User: I have two chains to work from. The first is the target, a DUF3805 domain-containing protein from Vibrio: MSQYVHDGWSISLKNEWHSDNDENLVSFYDPQGHGVLQVSSYTKNTLVTESDLKELAREHIEAGARFKSYEQSGSQVITLAFGFDGIFWQYWYISIGSSALVVTYNCAEEDRNIEIESVKSMVSTIKAT
The second is the starting binder, a nanobody: QVQLVESGGGLVQAGGSLRLSCAASGSISSIFSMGWYRQAPGKQRELVAVIFYTGFTIYADSVEGRSTISSDNAKNTVYLQLSSLKPEDTAVYYCNAALISRRALEGLQDYWGQGTQVTVSS

Computed backbone of the complex, before any changes:
């Protein structure tokens, strides 16, 4: 695995995965793969709370999406998955101090089980720098 | 494709107010978020405020209490009201939109406006 470092956070990537940094939105993908993992960061005036993360996820939770809440490397995480119009989505909302990270993976619905475990493995390495 | 057009910038005296507008046009898919960033000479672009499709907002520390972001979803338009302006608010203000692609493998798509100058005189 190789490490990608951005302003305030890092992720460890599997070797096949490339990065494309577009200012506020970083995209990670395997050129021979099935989907795209993206990270964006939003820094607020106070520490990001679990309540803030739930507000970001609110419409999906209210629409009945099952969600999980946990901690990794001192960061609160809310994750959920859903399908929409033939596309599979997995979201992670992660607090790092005063920054909320919005992490998304998507692929074609029929491919949802092909690389998601590799993606979850990489997302589990996200931490403050 | 998608164009973001900012308006409302200009020269204003310290203590004054401005309202910035940003209209999105073109092939507008689902909007995930719209927001405002700014860049002063010699500095990195920084978040000012963002509004998510849920109505949730985030404000940078530097503008907390002096700014309000709002949206008019029918017009695909976001507004930033800035008040109690200071010379350090002088910057180019950029509109940003993240849209949810309807096509697999495209994910979220990030779009930027051309920027509008805000100059706050002392």
């Amino acid at each position: 695995m190789s490490q990608y470092v951005h302003d305030g956070w890092s992720i460890s990537l599997k070797n096949e995965w490339h990065s494309d940094n577009d200012e506020n939105l970083v995209s990670f993908y395997d050129p021979q793969g099935h989907g795209v993992l993206q990270v964006s960061s939003y820094t607020k005036n106070t520490l990001v709370t679990e309540s803030d993360l739930k507000e970001l996820a609110r419409e999906h939770i209210e629409a009945g999406a099952r969600f999980k809440s946990y901690e990794q490397s001192g960061s609160q995480v809310i994750t959920l998955a859903f399908g929409f119009d033939g596309i599979f989505w997995q979201y992670w909302y992660i607090s790092i101090g005063s920054s909320a990270l919005v992490v998304t993976y998507n692929c074609a619905e029929e491919d949802r089980n092909i690389e998601i475990e590799s993606v979850k493995s990489m997302v589990s390495t996200i931490k403050a720098t | 494709q998608v164009q973001l057009v900012e308006s409302g910038g200009g020269l204003v005296q310290a203590g004054g107010s401005l309202r910035l507008s940003c209209a999105a046009s073109g092939s507008i898919s689902s909007i995930f978020s719209m927001g405002w960033y700014r860049q002063a000479p010699g500095k990195q672009r920084e978040l000012v405020a963002v509004i998510f499709y849920t109505g949730f907002t985030i404000y940078a520390d530097s503008v907390e209490g002096r700014s309000t972001i709002s949206s008019d979803n029918a017009k695909n338009t976001v507004y930033l009201q800035l008040s109690s302006l200071k010379p350090e608010d002088t910057a180019v203000y950029y509109c940003n939109a993240a849209l949810i692609s309807r096509r697999a493998l495209e994910g979220l798509q990030d779009y930027w406006g051309q920027g509008t100058q805000v100059t706050v005189s002392s």
Which part of the target does the binder face?

Expert: It faces a patch built from strands, the loops beside them and one helix. Tyr42, Trp89, Val102 and Asn106 lie on strands, His34, Lys44 and Asn45 in loops, and Asp52, Glu55, Leu56 and Glu59 on the helix. The binder's CDR2 reaches the helix and Tyr42, while CDR3 runs along the strands around Gln38, Trp89 and Asn106. Binder numbers simply count along the chain, not by an antibody scheme. The structures are computed, and so is every binding effect discussed here; none of it has been measured.

User: Round 1 makes two replacements, Phe56→Leu/Ile100→Val. Is this variant predicted to bind the target more strongly?

Expert: No, it is predicted to bind more weakly, so the template stays as it was. In CDR2, the binder's Phe56 lies against the target's Asp52, Glu55 and Leu56; Leu56 in its place keeps only the last two. In CDR3, Val100 still touches Trp89, as Ile100 did. The loss of a broad aromatic ring at 56 may contribute, but the two replacements come together and can't be separated.

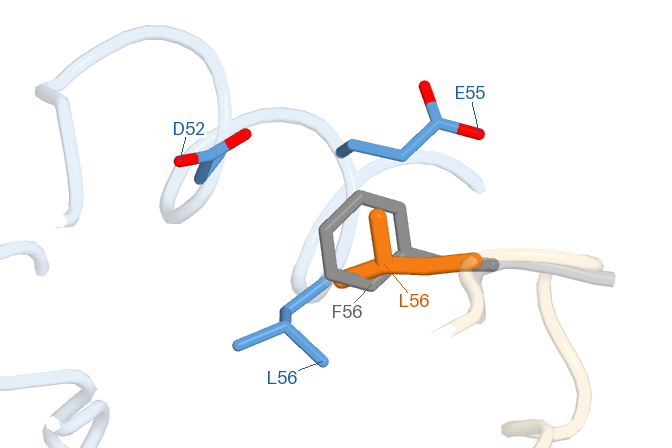
Close-up of Phe56→Leu, with the old side chain in gray, the new one in orange and the target's Asp52, Glu55 and Leu56 in blue. In every panel, a dashed line is a polar contact in that particular model; the text follows the consensus of the predictions, so the two can differ.

User: Round 2 turns to CDR3 with Gly107→Gln. Is predicted binding gained or reduced?

Expert: Reduced, and by a large margin in the prediction; Gly107 stays in the template. That glycine sits lightly against the target's Val36, Gln38, Trp89 and Asn106. With Gln107 the model gives no reliable placement, so there are no new contacts to interpret. A plausible inference is that a long side chain has too little room where glycine has none at all.

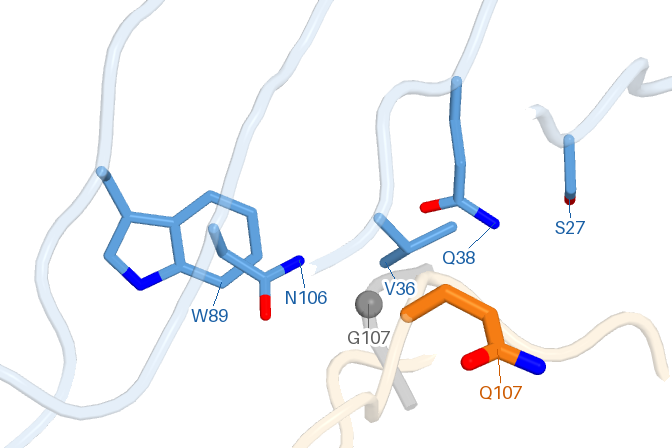
Close-up of Gly107→Gln, with the target's Ser27, Val36, Gln38, Trp89 and Asn106.

User: Round 3 goes back to CDR2 for Phe52→Tyr. Weaker or stronger, by prediction?

Expert: Weaker, according to the prediction, and the template is unchanged. Phe52 rests on the target's Tyr42 and Leu56. The variant is modelled in a different pose, where Tyr52 hydrogen-bonds to Glu62 and lies against Glu62 and Ala63. The new hydrogen bond doesn't make up for the change. Perhaps the purely nonpolar ring of Phe suits the spot between Tyr42 and Leu56 better than a ring carrying a polar hydroxyl.

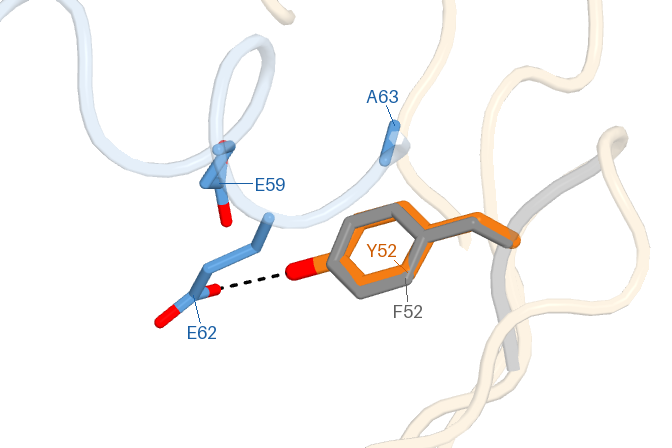
Close-up of Phe52→Tyr, the old binder laid onto the new pose, with the target's Glu59, Glu62 and Ala63.

User: Round 4 puts in two larger rings, Phe52→Trp/Tyr59→Trp. Judge the variant: does predicted binding to the target drop?

Expert: Yes, it is predicted to drop sharply, and both original residues stay. Before the change, Phe52 covers Tyr42 and Leu56, while Tyr59, also in CDR2, pairs backbone to backbone with the target's Asn45. Neither tryptophan is placed with confidence, so the contacts can't explain the fall. Excess bulk is a reasonable suspicion, but the pair doesn't show which position suffers.

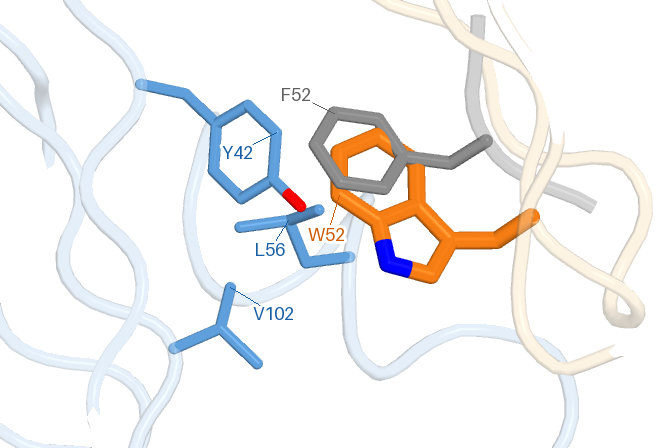
Close-up of Phe52→Trp, with the target's Tyr42, Leu56 and Val102.

User: Round 5 pairs a CDR1 replacement with one in CDR3: Ser33→Asn/Ala104→Pro. Is predicted binding better after it, or not?

Expert: Better, yes, by prediction, and both replacements enter the template. Ser33 only grazes the target's Tyr42, whereas Asn33 hydrogen-bonds to it. Ala104 touches Ala108; Pro104 keeps that contact and adds Ile87. The binder's framework Leu47 loses its contact with Tyr42, yet the prediction still improves. The larger polar side chain at 33 and the larger nonpolar one at 104 both plausibly help, though their shares are unknown.

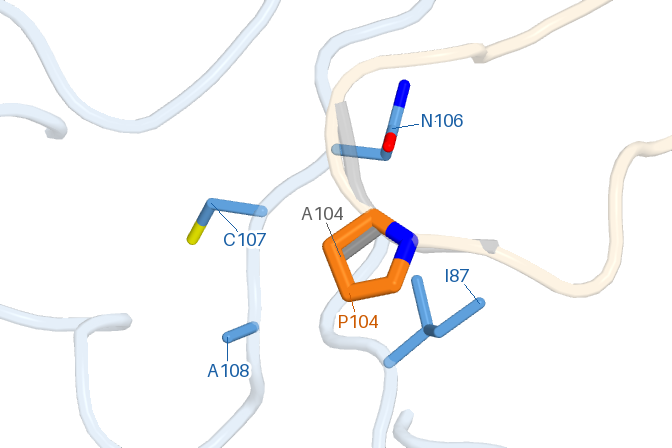
Close-up of Ala104→Pro, with the target's Ile87, Asn106, Cys107 and Ala108.

User: Round 6 starts from that updated template and changes CDR2 twice, Thr54→Leu/Ile58→Val. Does the variant still hold onto the target as well as before, by prediction?

Expert: No, it is predicted to hold on less well, so Thr54 and Ile58 remain. Thr54 hydrogen-bonds through its backbone to the target's Arg58. Leu54 keeps that bond and also lies against Arg58 and Glu59. Val58 touches Tyr42 and Lys44, where Ile58 was first seen against Lys44. More contact, then, but a weaker prediction. A greasy leucine beside two charged residues may be a poor match, though the shorter Val58 could equally be at fault.

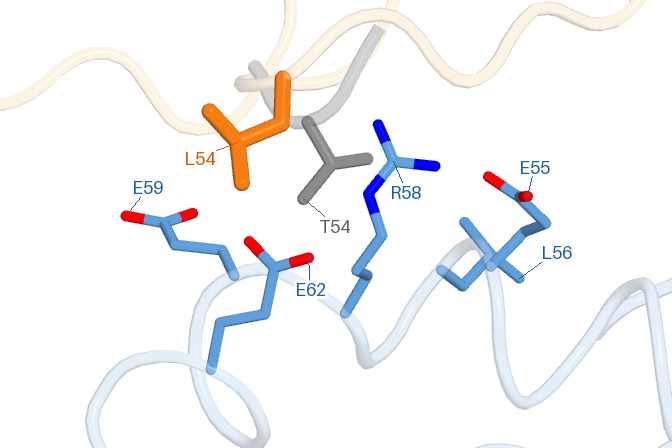
Close-up of Thr54→Leu, with the target's Glu55, Leu56, Arg58, Glu59 and Glu62.

User: Round 7 strips a CDR3 side chain away with Leu105→Gly. Is this variant predicted to bind the target more strongly?

Expert: Yes, it is predicted to bind more strongly, and Gly105 joins the template. Leu105 lies against the target's His34 and Gly35, and its backbone hydrogen-bonds to Asn106. Gly105 gives up the side-chain contacts and keeps the backbone bond. The contact list alone doesn't explain why losing that packing should help.

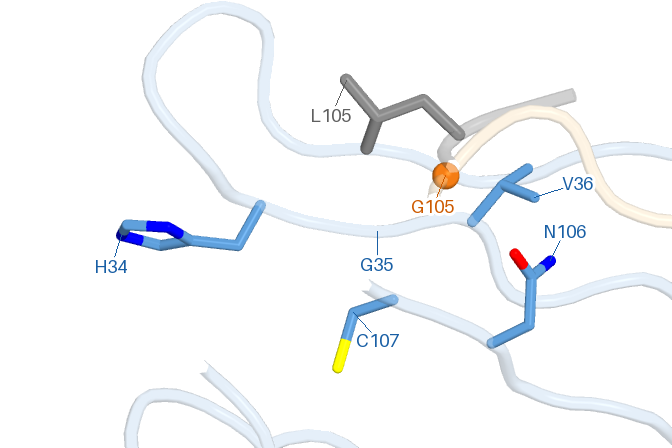
Close-up of Leu105→Gly, with the target's His34, Gly35, Val36, Asn106 and Cys107.

User: Round 8 tests Ile58→Thr alone in CDR2. Is predicted binding gained or reduced?

Expert: Reduced, and heavily, in the prediction; Ile58 stays. In the current template Ile58 lies against the target's Tyr42 and Lys44. Thr58 makes only faint contact with Tyr42, Thr43 and Lys44. Two links elsewhere also vanish: the salt bridge from the binder's Arg45 to Glu23, and the backbone pairing of Tyr59 with Asn45. The likely reason is that threonine, smaller and more polar, fills this spot less well than isoleucine.

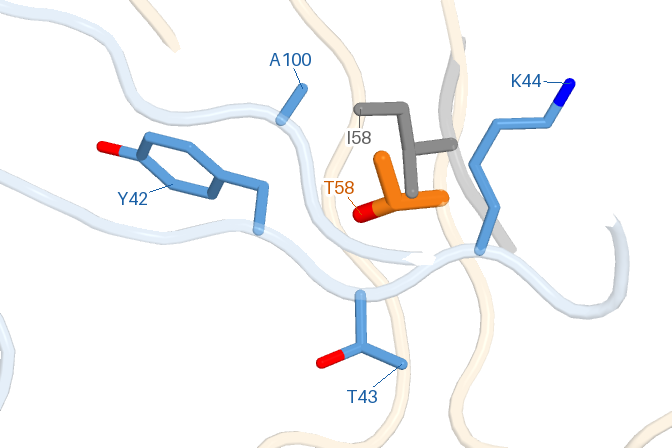
Close-up of Ile58→Thr, with the target's Tyr42, Thr43, Lys44 and Ala100.

User: Round 9 returns to position 105 with Gly105→Ala. Weaker or stronger, by prediction?

Expert: Neither; the prediction is about level, and the template keeps Gly105. Both residues hydrogen-bond through the backbone to the target's Asn106, and Ala105 adds no other listed contact. One extra methyl group seems small enough to be tolerated here.

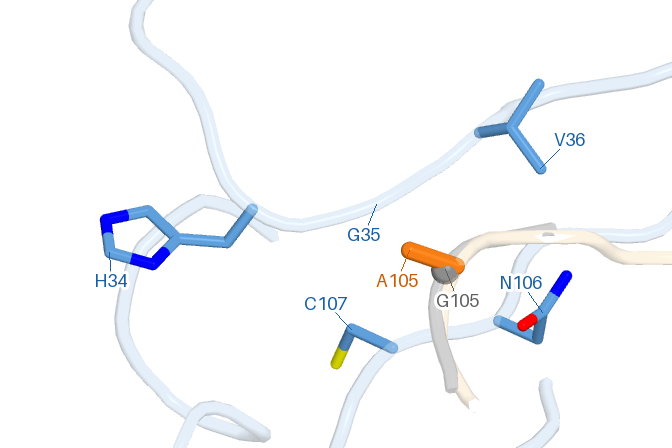
Close-up of Gly105→Ala, with the target's His34, Gly35, Val36, Asn106 and Cys107.

User: Round 10 changes two neighbors in CDR3, Gly107→Ser/Leu108→Phe. Judge it: does predicted binding drop?

Expert: Yes, the predicted drop is large, and Gly107 and Leu108 both stay. Gly107 sits lightly near the target's Val36, Gln38, Trp89 and Asn106, and Leu108 hydrogen-bonds to Gln38 through its backbone. Neither new residue has a dependable modelled position, so the contacts offer no explanation. Added size in a tight stretch is a possible cause, but either replacement could be responsible.

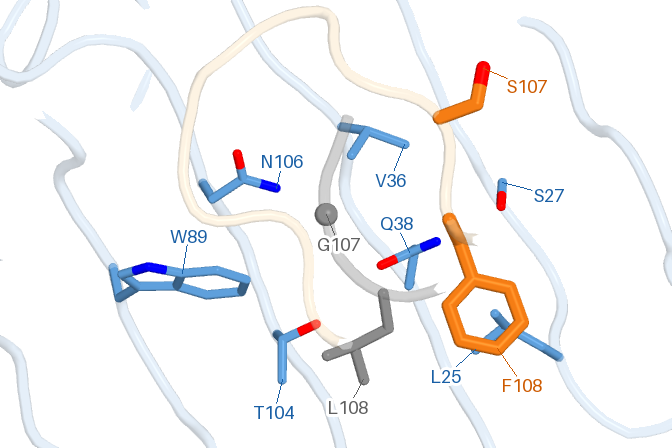
Close-up of Gly107→Ser/Leu108→Phe, the variant laid onto the earlier design's pose, with the target's Leu25, Ser27, Val36, Gln38, Trp89, Thr104 and Asn106.

User: Round 11 places an asparagine in CDR2 and another in CDR3: Thr54→Asn/Asp110→Asn. Is predicted binding better after it, or not?

Expert: Better, by prediction, and both asparagines enter the template. Asn54 keeps the backbone bond to the target's Arg58, while its side chain hydrogen-bonds to Glu59 and to the backbone of Glu55. It also lies against Arg58 and Glu59. Asp110 touches Leu25 and, in the starting design, sits near the like-charged Asp22. Asn110 keeps Leu25 and hydrogen-bonds to the backbone of Asp22. Removing a negative charge beside Asp22 is a sensible reason for part of the gain, but the two replacements aren't tested apart.

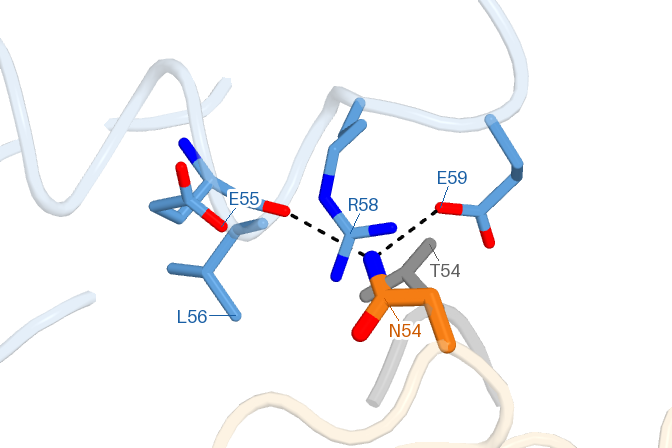
Close-up of Thr54→Asn, with the target's Glu55, Leu56, Arg58 and Glu59.

User: Round 12 brings in two leucines, Phe52→Leu/Asn110→Leu. Does the variant still hold onto the target as well as before, by prediction?

Expert: No, it is predicted to hold on far less well, so Phe52 and Asn110 remain. Leu52 only brushes the target's Leu56 and loses Tyr42. Leu110 lies against Asp22 and Leu25 but no longer has the hydrogen bond to Asp22's backbone. The salt bridge between the binder's Arg45 and Glu23 is lost as well. A smaller side chain at 52 and a nonpolar one at 110 are both plausible causes, and the pair doesn't separate them.

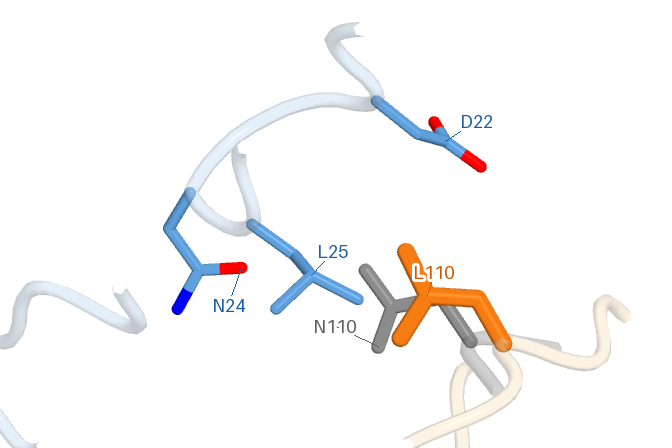
Close-up of Asn110→Leu, with the target's Asp22, Asn24 and Leu25.

User: Round 13 is Thr57→Pro, again in CDR2. Is this variant predicted to bind the target more strongly?

Expert: No, the prediction is about the same, and Thr57 stays in the template. Neither Thr57 nor Pro57 has a steady contact with the target, which fits the lack of effect. The binder's Phe32 gains a contact with Tyr91, without a clear change in the prediction.

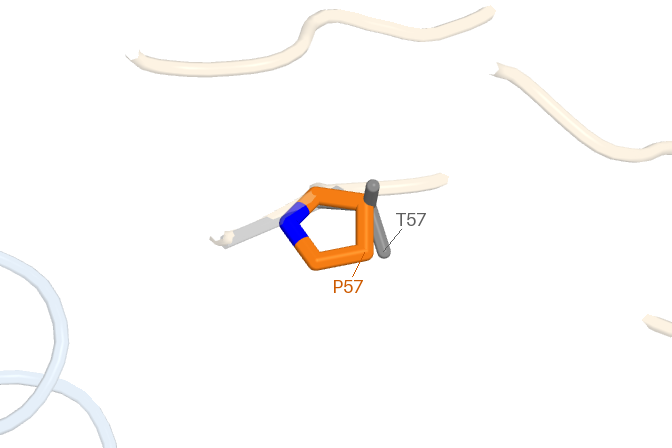
Close-up of Thr57→Pro, where no target residue is close enough to be drawn.

User: Round 14 is Leu108→Met in CDR3. Is predicted binding gained or reduced?

Expert: Neither; it is predicted to be about unchanged, and Leu108 stays. Met108 keeps the backbone hydrogen bond to the target's Gln38 and adds contact with Tyr91. Elsewhere, Asn110 gains a hydrogen bond to Asn24. These additions bring no clear predicted benefit, perhaps because methionine and leucine are similar in size and both nonpolar.

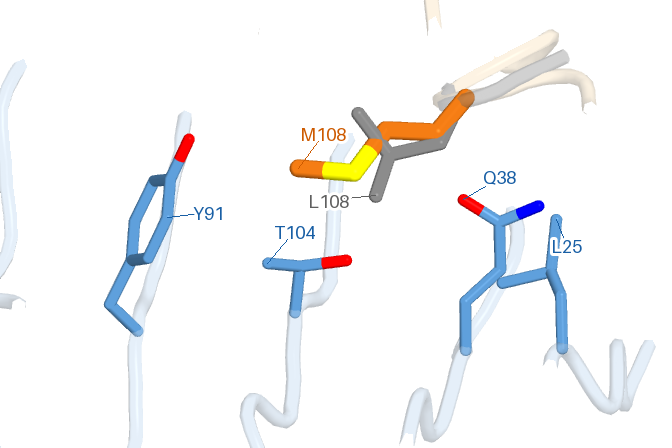
Close-up of Leu108→Met, with the target's Leu25, Gln38, Tyr91 and Thr104.

User: Round 15 sets two tyrosines into CDR3, Gly105→Tyr/Gly107→Tyr. Weaker or stronger, by prediction?

Expert: Weaker, by prediction, so both glycines stay. Tyr105 lies against the target's His34 but loses the backbone hydrogen bond to Asn106. Tyr107 makes only slight contact with Val36, Gln38 and Asn106. The binder's Pro104 also loses Ile87 and Ala108. Two bulky rings probably crowd this stretch, though their separate effects are unknown.

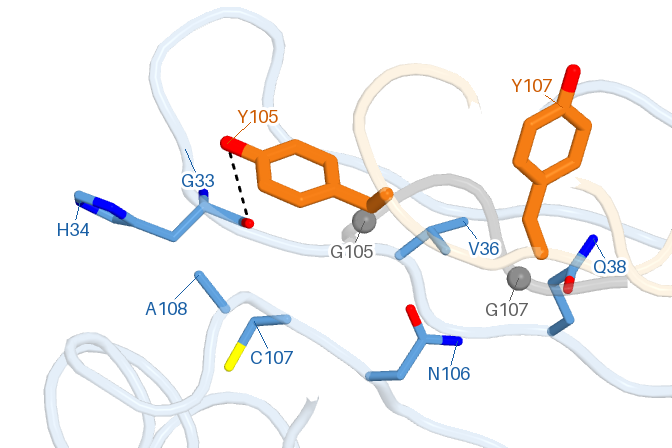
Close-up of Gly105→Tyr/Gly107→Tyr, with the target's Gly33, His34, Val36, Gln38, Asn106, Cys107 and Ala108.

User: Which design stands as the best overall, and how does it compare with the start?

Expert: It is the template from round 11, carrying Ser33→Asn, Thr54→Asn, Ala104→Pro, Leu105→Gly and Asp110→Asn. It is predicted to bind far better than the starting design, with a confidently modelled interface. Its sequence is: QVQLVESGGGLVQAGGSLRLSCAASGSISSIFNMGWYRQAPGKQRELVAVIFYNGFTIYADSVEGRSTISSDNAKNTVYLQLSSLKPEDTAVYYCNAALISRRPGEGLQNYWGQGTQVTVSS

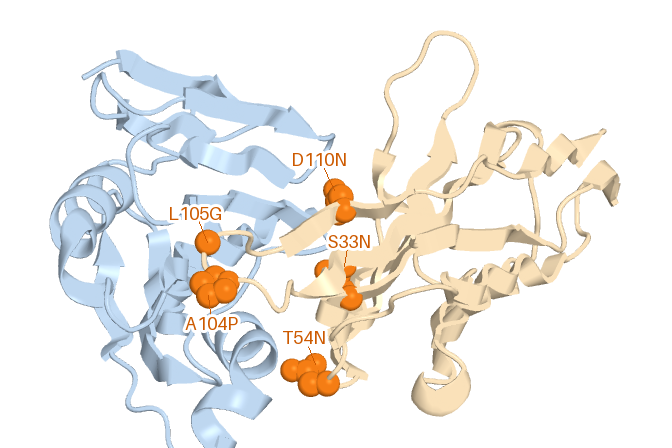
The whole final complex, with the target in pale blue, the binder in pale orange and the side chains that differ from the start as orange spheres.

User: What, then, does this target want from a binder?

Expert: In CDR2, the predictions favor a nonpolar Phe52 against Tyr42 and Leu56: Tyr does worse alone, and Trp and Leu do worse in pairs. They favor Ile58 beside Tyr42 and Lys44, with Thr clearly poor. Phe56 looks worth keeping against the helix, though its only test is paired. At position 54, near Arg58 and Glu59, a polar Asn looks better than a greasy Leu, again from paired tests.

In CDR3, keep position 105 small, since Gly and Ala are predicted to be level and both leave the backbone bond to Asn106 intact. Keep Gly107: Gln is strongly disfavored alone, and Ser and Tyr appear only in losing pairs. Position 108 accepts Leu or Met. At 110, beside Asp22, an uncharged side chain that can hydrogen-bond looks preferable to Asp or Leu, though no test isolates it. Asn33 in CDR1 and Pro104 are favored as a pair.

Avoid bulk around 105 and 107, negative charge near Asp22, and polar or undersized replacements where Phe52 and Ile58 meet the target. Extra contacts alone aren't a reliable guide: Leu54 and Met108 both add some without a predicted gain.